Mutating a minibinder against a halobacterial Rieske protein

The target is a Rieske (2Fe-2S) iron-sulfur domain-containing protein from Halobacteria.

Target sequence: MTRYKVATTDEFDGDGARVLVEIDGLEIAVFRVDGEYHALANYCVHQGGPLCEGKLTGKMSVGDDGVGWEYEADERYVVCPWHEWKFDVTTGRNVSDERYVTPTFDVTVEGEDVYVVR

Starting binder: SLFERMRASLREYMRVIGLSEAQIREIEARGDRSEAHYVYFAMFYLAGRMRPRYRAVAAANPVKKARLQELAKIIVAQFAEFDEQQREWYKRNQ

All structures and changes in binding here are computed, and none has been checked by measurement.

The first design mutates the binder with V76Y, which is flagged as a predicted affinity loss. V76, on helix 4, nestles against target M60, S61, V62 and W69. With tyrosine the complex cannot be modelled reliably, perhaps because the ring is too large for that spot. The starting binder remains the template.

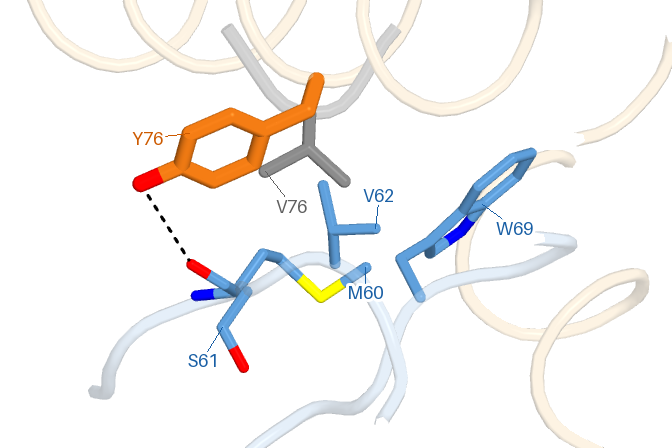
V76Y near target M60, S61, V62 and W69, with the old side chain gray, the new one orange and target residues blue. Dashes in these pictures mark polar contacts in a single prediction; only those that persist from model to model count as bonds in the text.

The next design combines A47G, R49N, Y54R and Y90W, and relative to the template it is predicted to bind better. On helix 3, N49 gives up arginine's salt bridge to target E11 and hydrogen bond to the target V6 backbone. Instead it lies against target V19 and L20 and hydrogen bonds to the L20 backbone. R54 keeps tyrosine's contact with target V67 and G68 and adds a salt bridge to D65. G47 and W90 only graze target W69 and E84, respectively. No single mutation can take the credit, and all four enter the template.

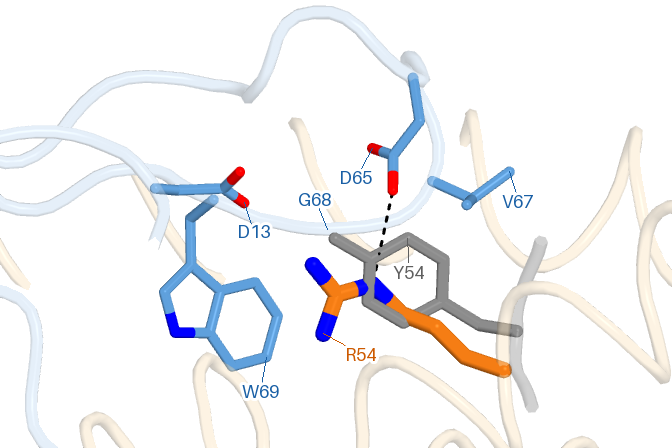
Y54R with target D13, D65, V67, G68 and W69.

Between the template and a design with N49K, K65R, L68W and V76D, the template is the predicted better binder by far, and it stays. Binder N49 held the target L20 backbone, while K65 and L68 sat by target V67. The variant has no dependable pose. Putting aspartate's charge into the largely nonpolar site of binder V76 is a plausible cause, but it is not tested alone.

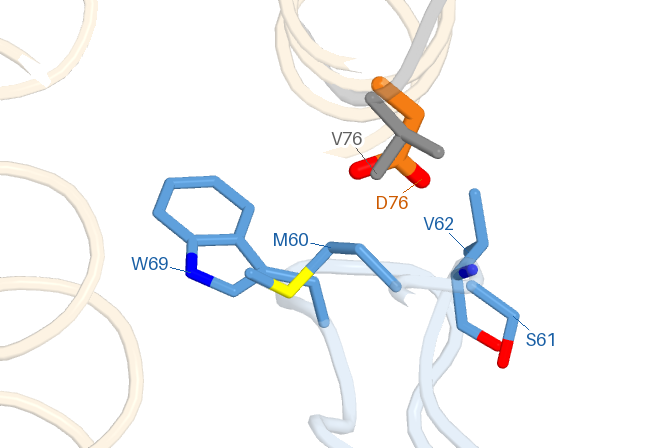
V76D laid onto the earlier design's pose, with target M60, S61, V62 and W69.

Following P52K, predicted binding is essentially unaltered, so the mutation is not kept. Proline, on helix 3, rests on target E11. Lysine adds a salt bridge there and a hydrogen bond to target T8, but binder R30 and N49 lose some packing, which may cancel the benefit.

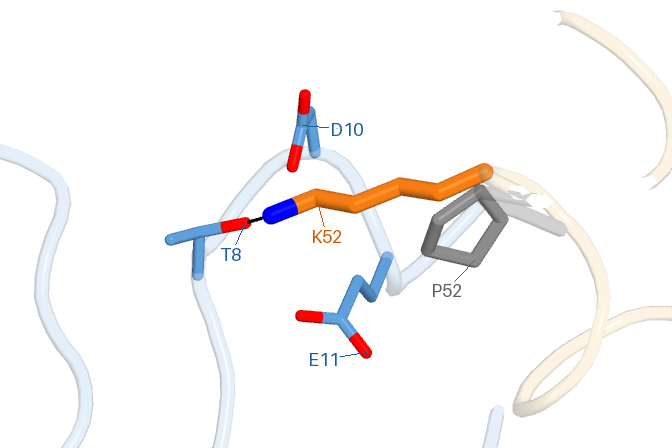
P52K with target T8, D10 and E11.

K73A comes out as a probable no-op for computed affinity and is left out. Both lysine and alanine at this helix 4 position merely brush target V62, so the side chain seems to matter little.

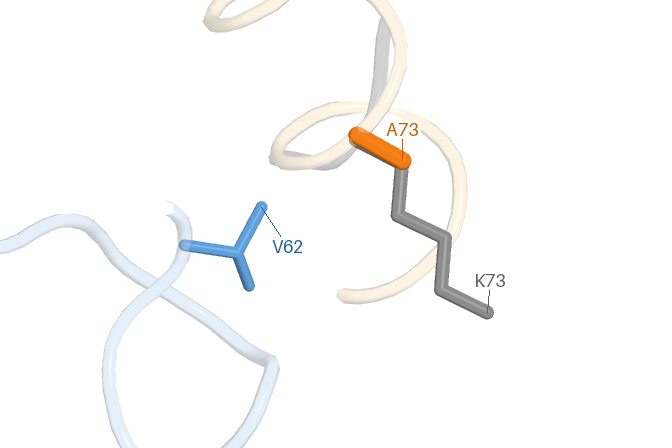
K73A beside target V62.

Compared with the template, R51H is predicted to bind worse and is dropped. R51, on helix 3, lies against target E11 and D13 and forms a salt bridge with D13. Histidine, shorter and mostly uncharged, makes no lasting contact with this acidic patch.

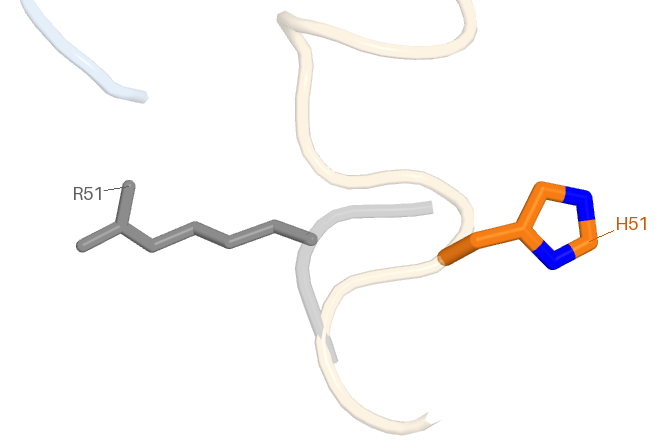
R51H, with the old binder laid onto the new pose and no target residue close enough to draw.

Of the template and N49S, the model prefers the template, so asparagine stays. Serine still hydrogen bonds to the target L20 backbone but no longer packs against V19 and L20. The hydrogen bond alone is apparently not enough.

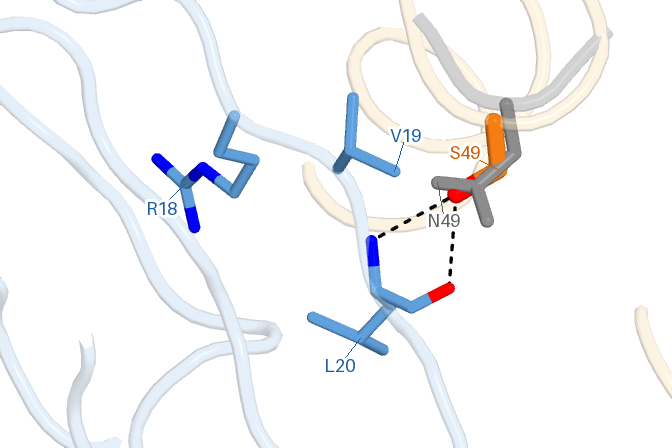
N49S with target R18, V19 and L20.

With R51K, predicted binding is enhanced, and this design becomes the template. Lysine keeps arginine's packing on target E11 and D13 and the salt bridge to D13, and adds a hydrogen bond to the target D10 backbone. It may supply the same charge with a tip that fits better.

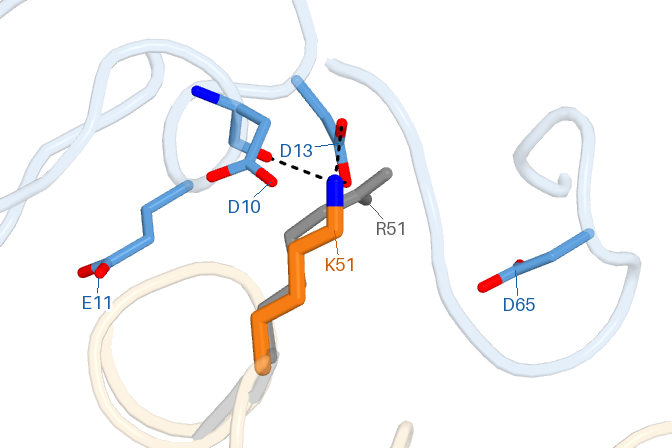
R51K with target D10, E11, D13 and D65.

A72M is flagged as a predicted affinity loss and is not kept. Alanine, on helix 4, touches target V67, whereas methionine also reaches V62, G66 and G68. Meanwhile binder Q69 loses target G66 and binder V76 loses target V62, so the larger side chain may be crowding out its neighbors.

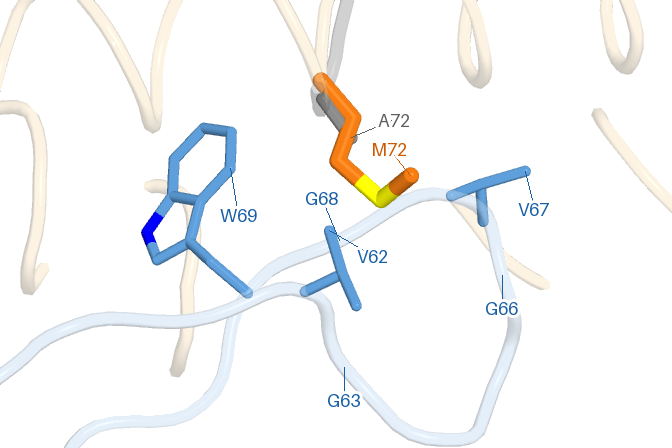
A72M with target V62, G63, G66, V67, G68 and W69.

Relative to the template, R55N is expected to bind about the same, and arginine stays. Its salt bridge from helix 3 to target D10 gives way to glancing contact with target D65 and V67. That bridge appears dispensable here.

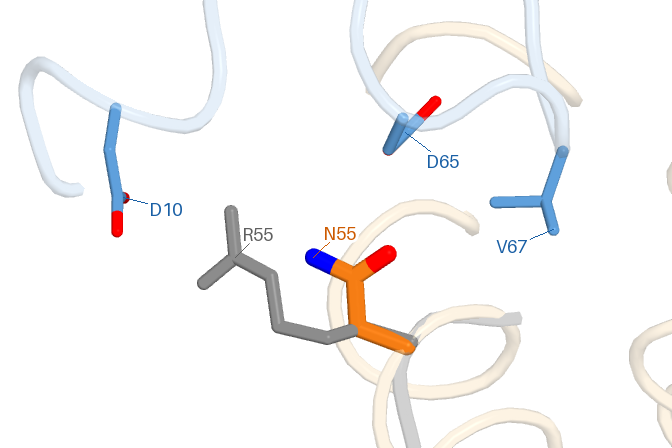
R55N with target D10, D65 and V67.

Set against a design with N49A, K51T, R54P and Q69F, the template is the far better predicted binder and is retained. A49 loses the hydrogen bond to target L20, and T51 and P54 both lose salt bridges to target D13. Proline may also distort helix 3. F69 touches target G66 as glutamine did. The helix 3 changes look responsible, though their shares cannot be separated.

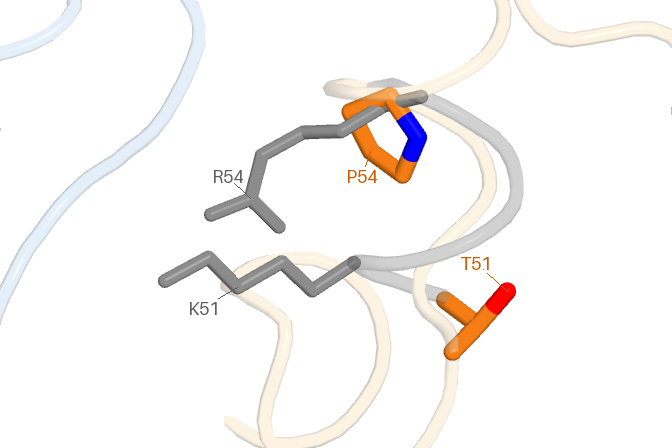
R54P and K51T, with the old binder laid onto the new pose and no target residue close enough to draw.

After Y40Q, predicted binding is greatly reduced, so tyrosine stays. Y40, on helix 3, lies against target K55, and glutamine touches both K55 and G54. The contacts don't explain the drop, although the ring may give a broad, rigid surface that glutamine cannot.

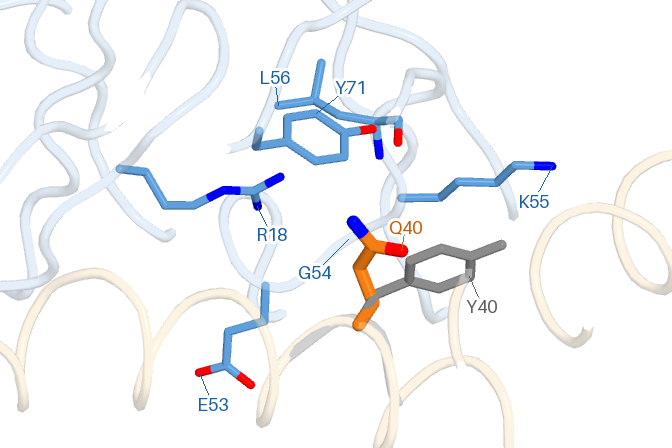
Y40Q with target R18, E53, G54, K55, L56 and Y71.

K51N is flagged as a large predicted affinity loss and is discarded. Asparagine keeps none of lysine's contacts with target D10, E11 and D13. The binder also shifts, and its N49 lets go of the target L20 backbone. As with histidine, the side chain probably lacks the reach and charge this site needs.

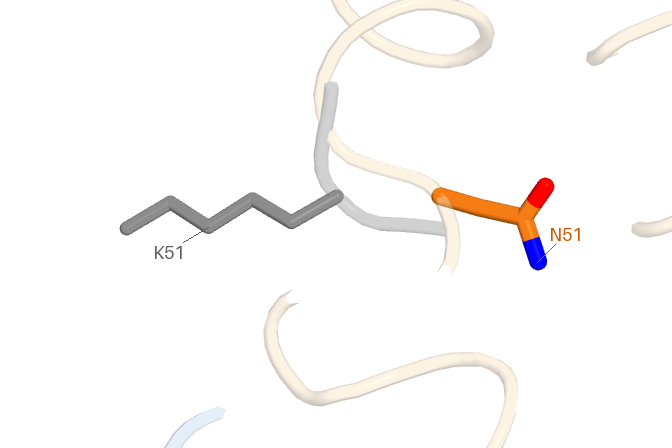
K51N, with the old binder laid onto the new pose and no target residue close enough to draw.

N49R restores the starting residue, and relative to the template it is predicted to bind far worse, so it is not kept. Arginine leaves target V19 and L20 and only skims E11. The pose moves, and binder K51 loses its hydrogen bond to target D10. This suggests that R49N contributed to the earlier four-mutation gain.

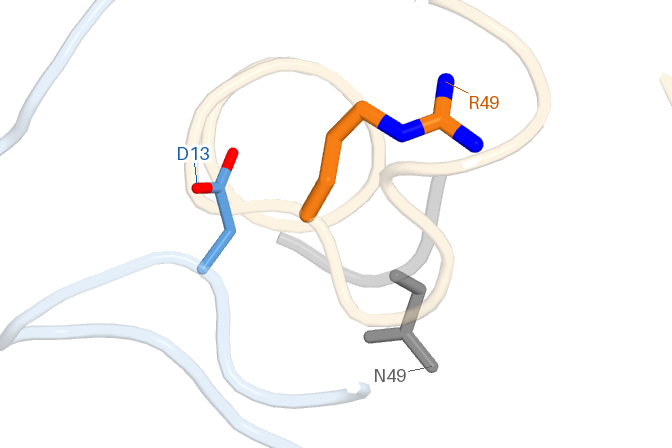
N49R near target D13, with the old binder laid onto the new pose.

P52K is tried again, now beside K51. Of the two designs, the variant is the better predicted binder, and it becomes the template. Where proline rested on target E11, lysine hydrogen bonds to the D10 backbone and engages D13 with a salt bridge and a backbone hydrogen bond.

The binder settles into a different pose. Its N49 now bonds to the backbone of target E11 and R18, and its K51 pairs with target E70. Binder L10 reaches target W69, and binder S34 bonds to the target P81 backbone. The same mutation was neutral beside R51, so its value seems to depend on the neighboring residue.

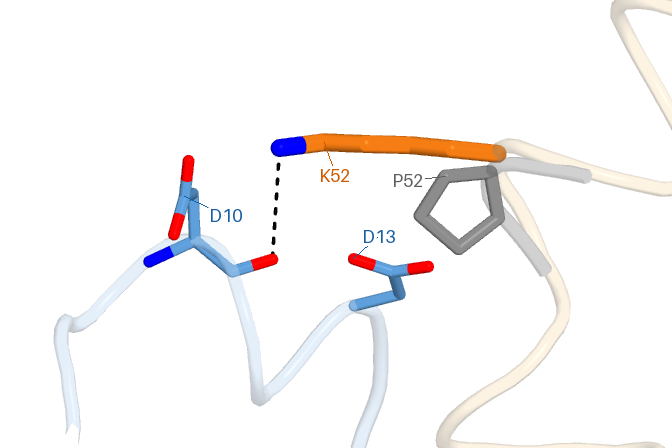
P52K with target D10 and D13, with the old binder laid onto the new pose.

Following G48A, M50F, K51M and R54Y, all on helix 3, predicted binding is reduced and the template stands. A48 loses glycine's backbone hydrogen bonds with target D13 and G14, and F50 makes no stable contact where methionine grazed D13. M51 and Y54 still pack against the target but cannot form the salt bridges to its E70 and D65. Any of these could contribute.

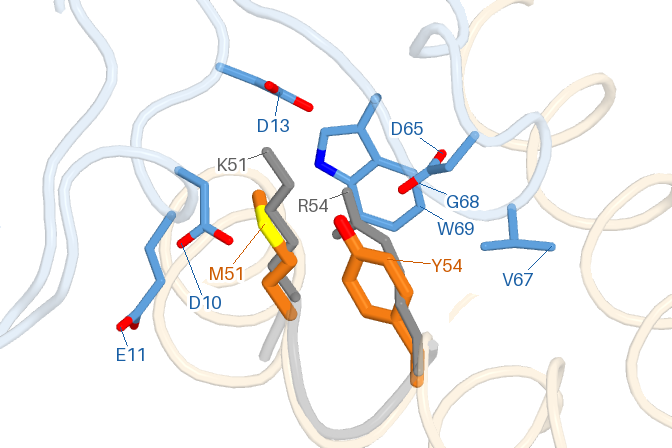
R54Y and K51M with target D10, E11, D13, D65, V67, G68 and W69, with the old binder laid onto the new pose.

N49D is flagged as a large predicted affinity loss and is dropped. Asparagine donates hydrogen bonds through its amide, which aspartate cannot do. The bonds to the backbone of target E11 and R18 go, the pose shifts, and D49 ends up at target V19 and L20. A negative charge near the target's acidic residues may also hurt.

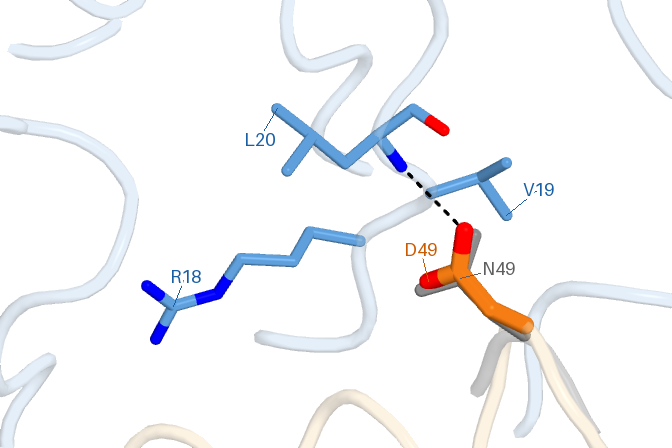
N49D with target R18, V19 and L20, with the old binder laid onto the new pose.

Against the template, N49E is predicted to bind far worse and is not kept. Glutamate also trades target E11 and R18 for the L20 backbone, and binder F44 loses target G16 and L56. With both acids faring alike, charge or the missing amide is a likelier cause than length.

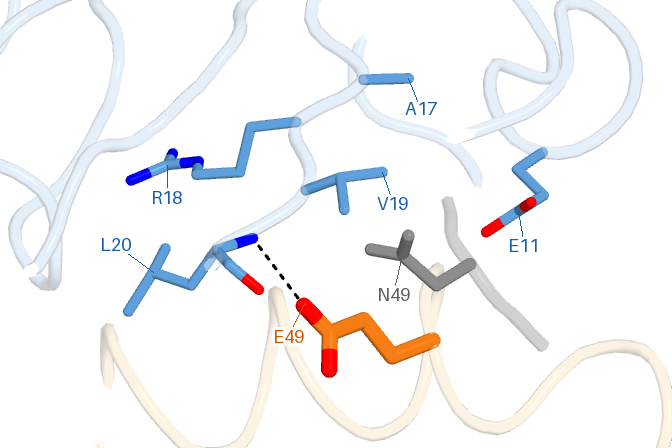
N49E with target E11, A17, R18, V19 and L20.

Between the template and L10M, the better predicted binder is the template, so leucine stays. L10, on helix 1, packs against target W69, while methionine finds no steady contact. Binder S34 and H37 lose contacts too, so the branched leucine may help hold the whole pose.

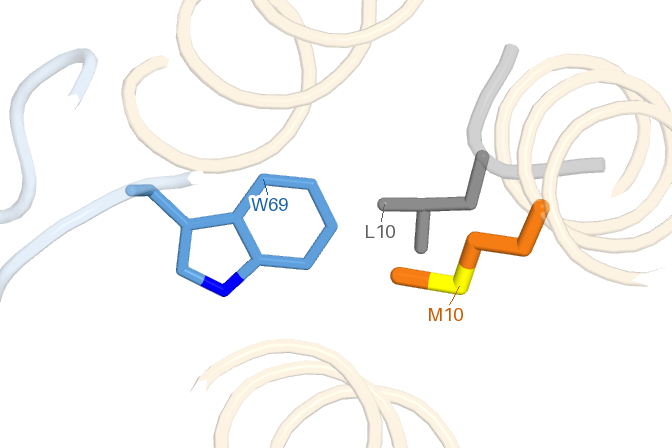
L10M beside target W69.

The best design overall carries A47G, R49N, R51K, P52K, Y54R and Y90W. It is predicted to bind far better than the starting binder, and its interface is modelled with confidence.

Final binder: SLFERMRASLREYMRVIGLSEAQIREIEARGDRSEAHYVYFAMFYLGGNMKKRRRAVAAANPVKKARLQELAKIIVAQFAEFDEQQREWWKRNQ

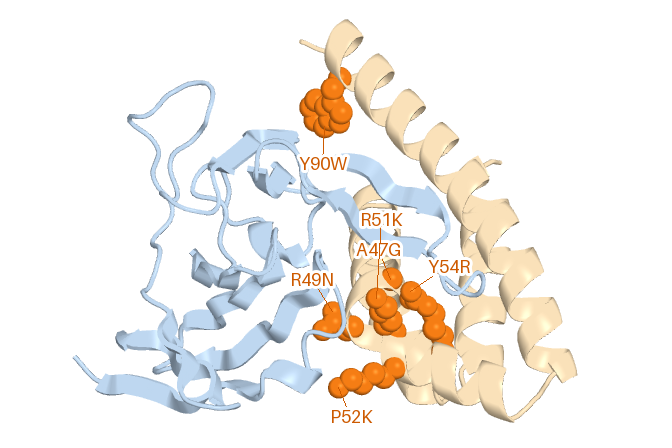
The final complex, with the target pale blue, the binder pale orange and side chains that differ from the start as orange spheres.

The predictions favor a binder that covers the nonpolar surface around target M60, V62, V67 and W69 with closely fitting side chains. Binder L10, Y13, M43, F44, L46, A72, I75 and V76 do this, though only some were varied. Leucine is preferred at 10 and compact residues at 72 and 76. The aromatic Y40 is favored against target K55, and the untested binder H37 and F41 meet target E53.

Around the acidic target residues D10, D13, D65 and E70, the predictions favor long, positive side chains on helix 3. That means lysine at binder 51 and 52 together, and probably arginine at 54. Just before them, binder G48 and the neutral amide of N49 hydrogen bond to the target backbone, while binder 55 and 73 each tolerated a substitution. Avoid charged residues or serine at binder 49, short uncharged residues at 51, glutamine at 40, and extra bulk at 72 or 76.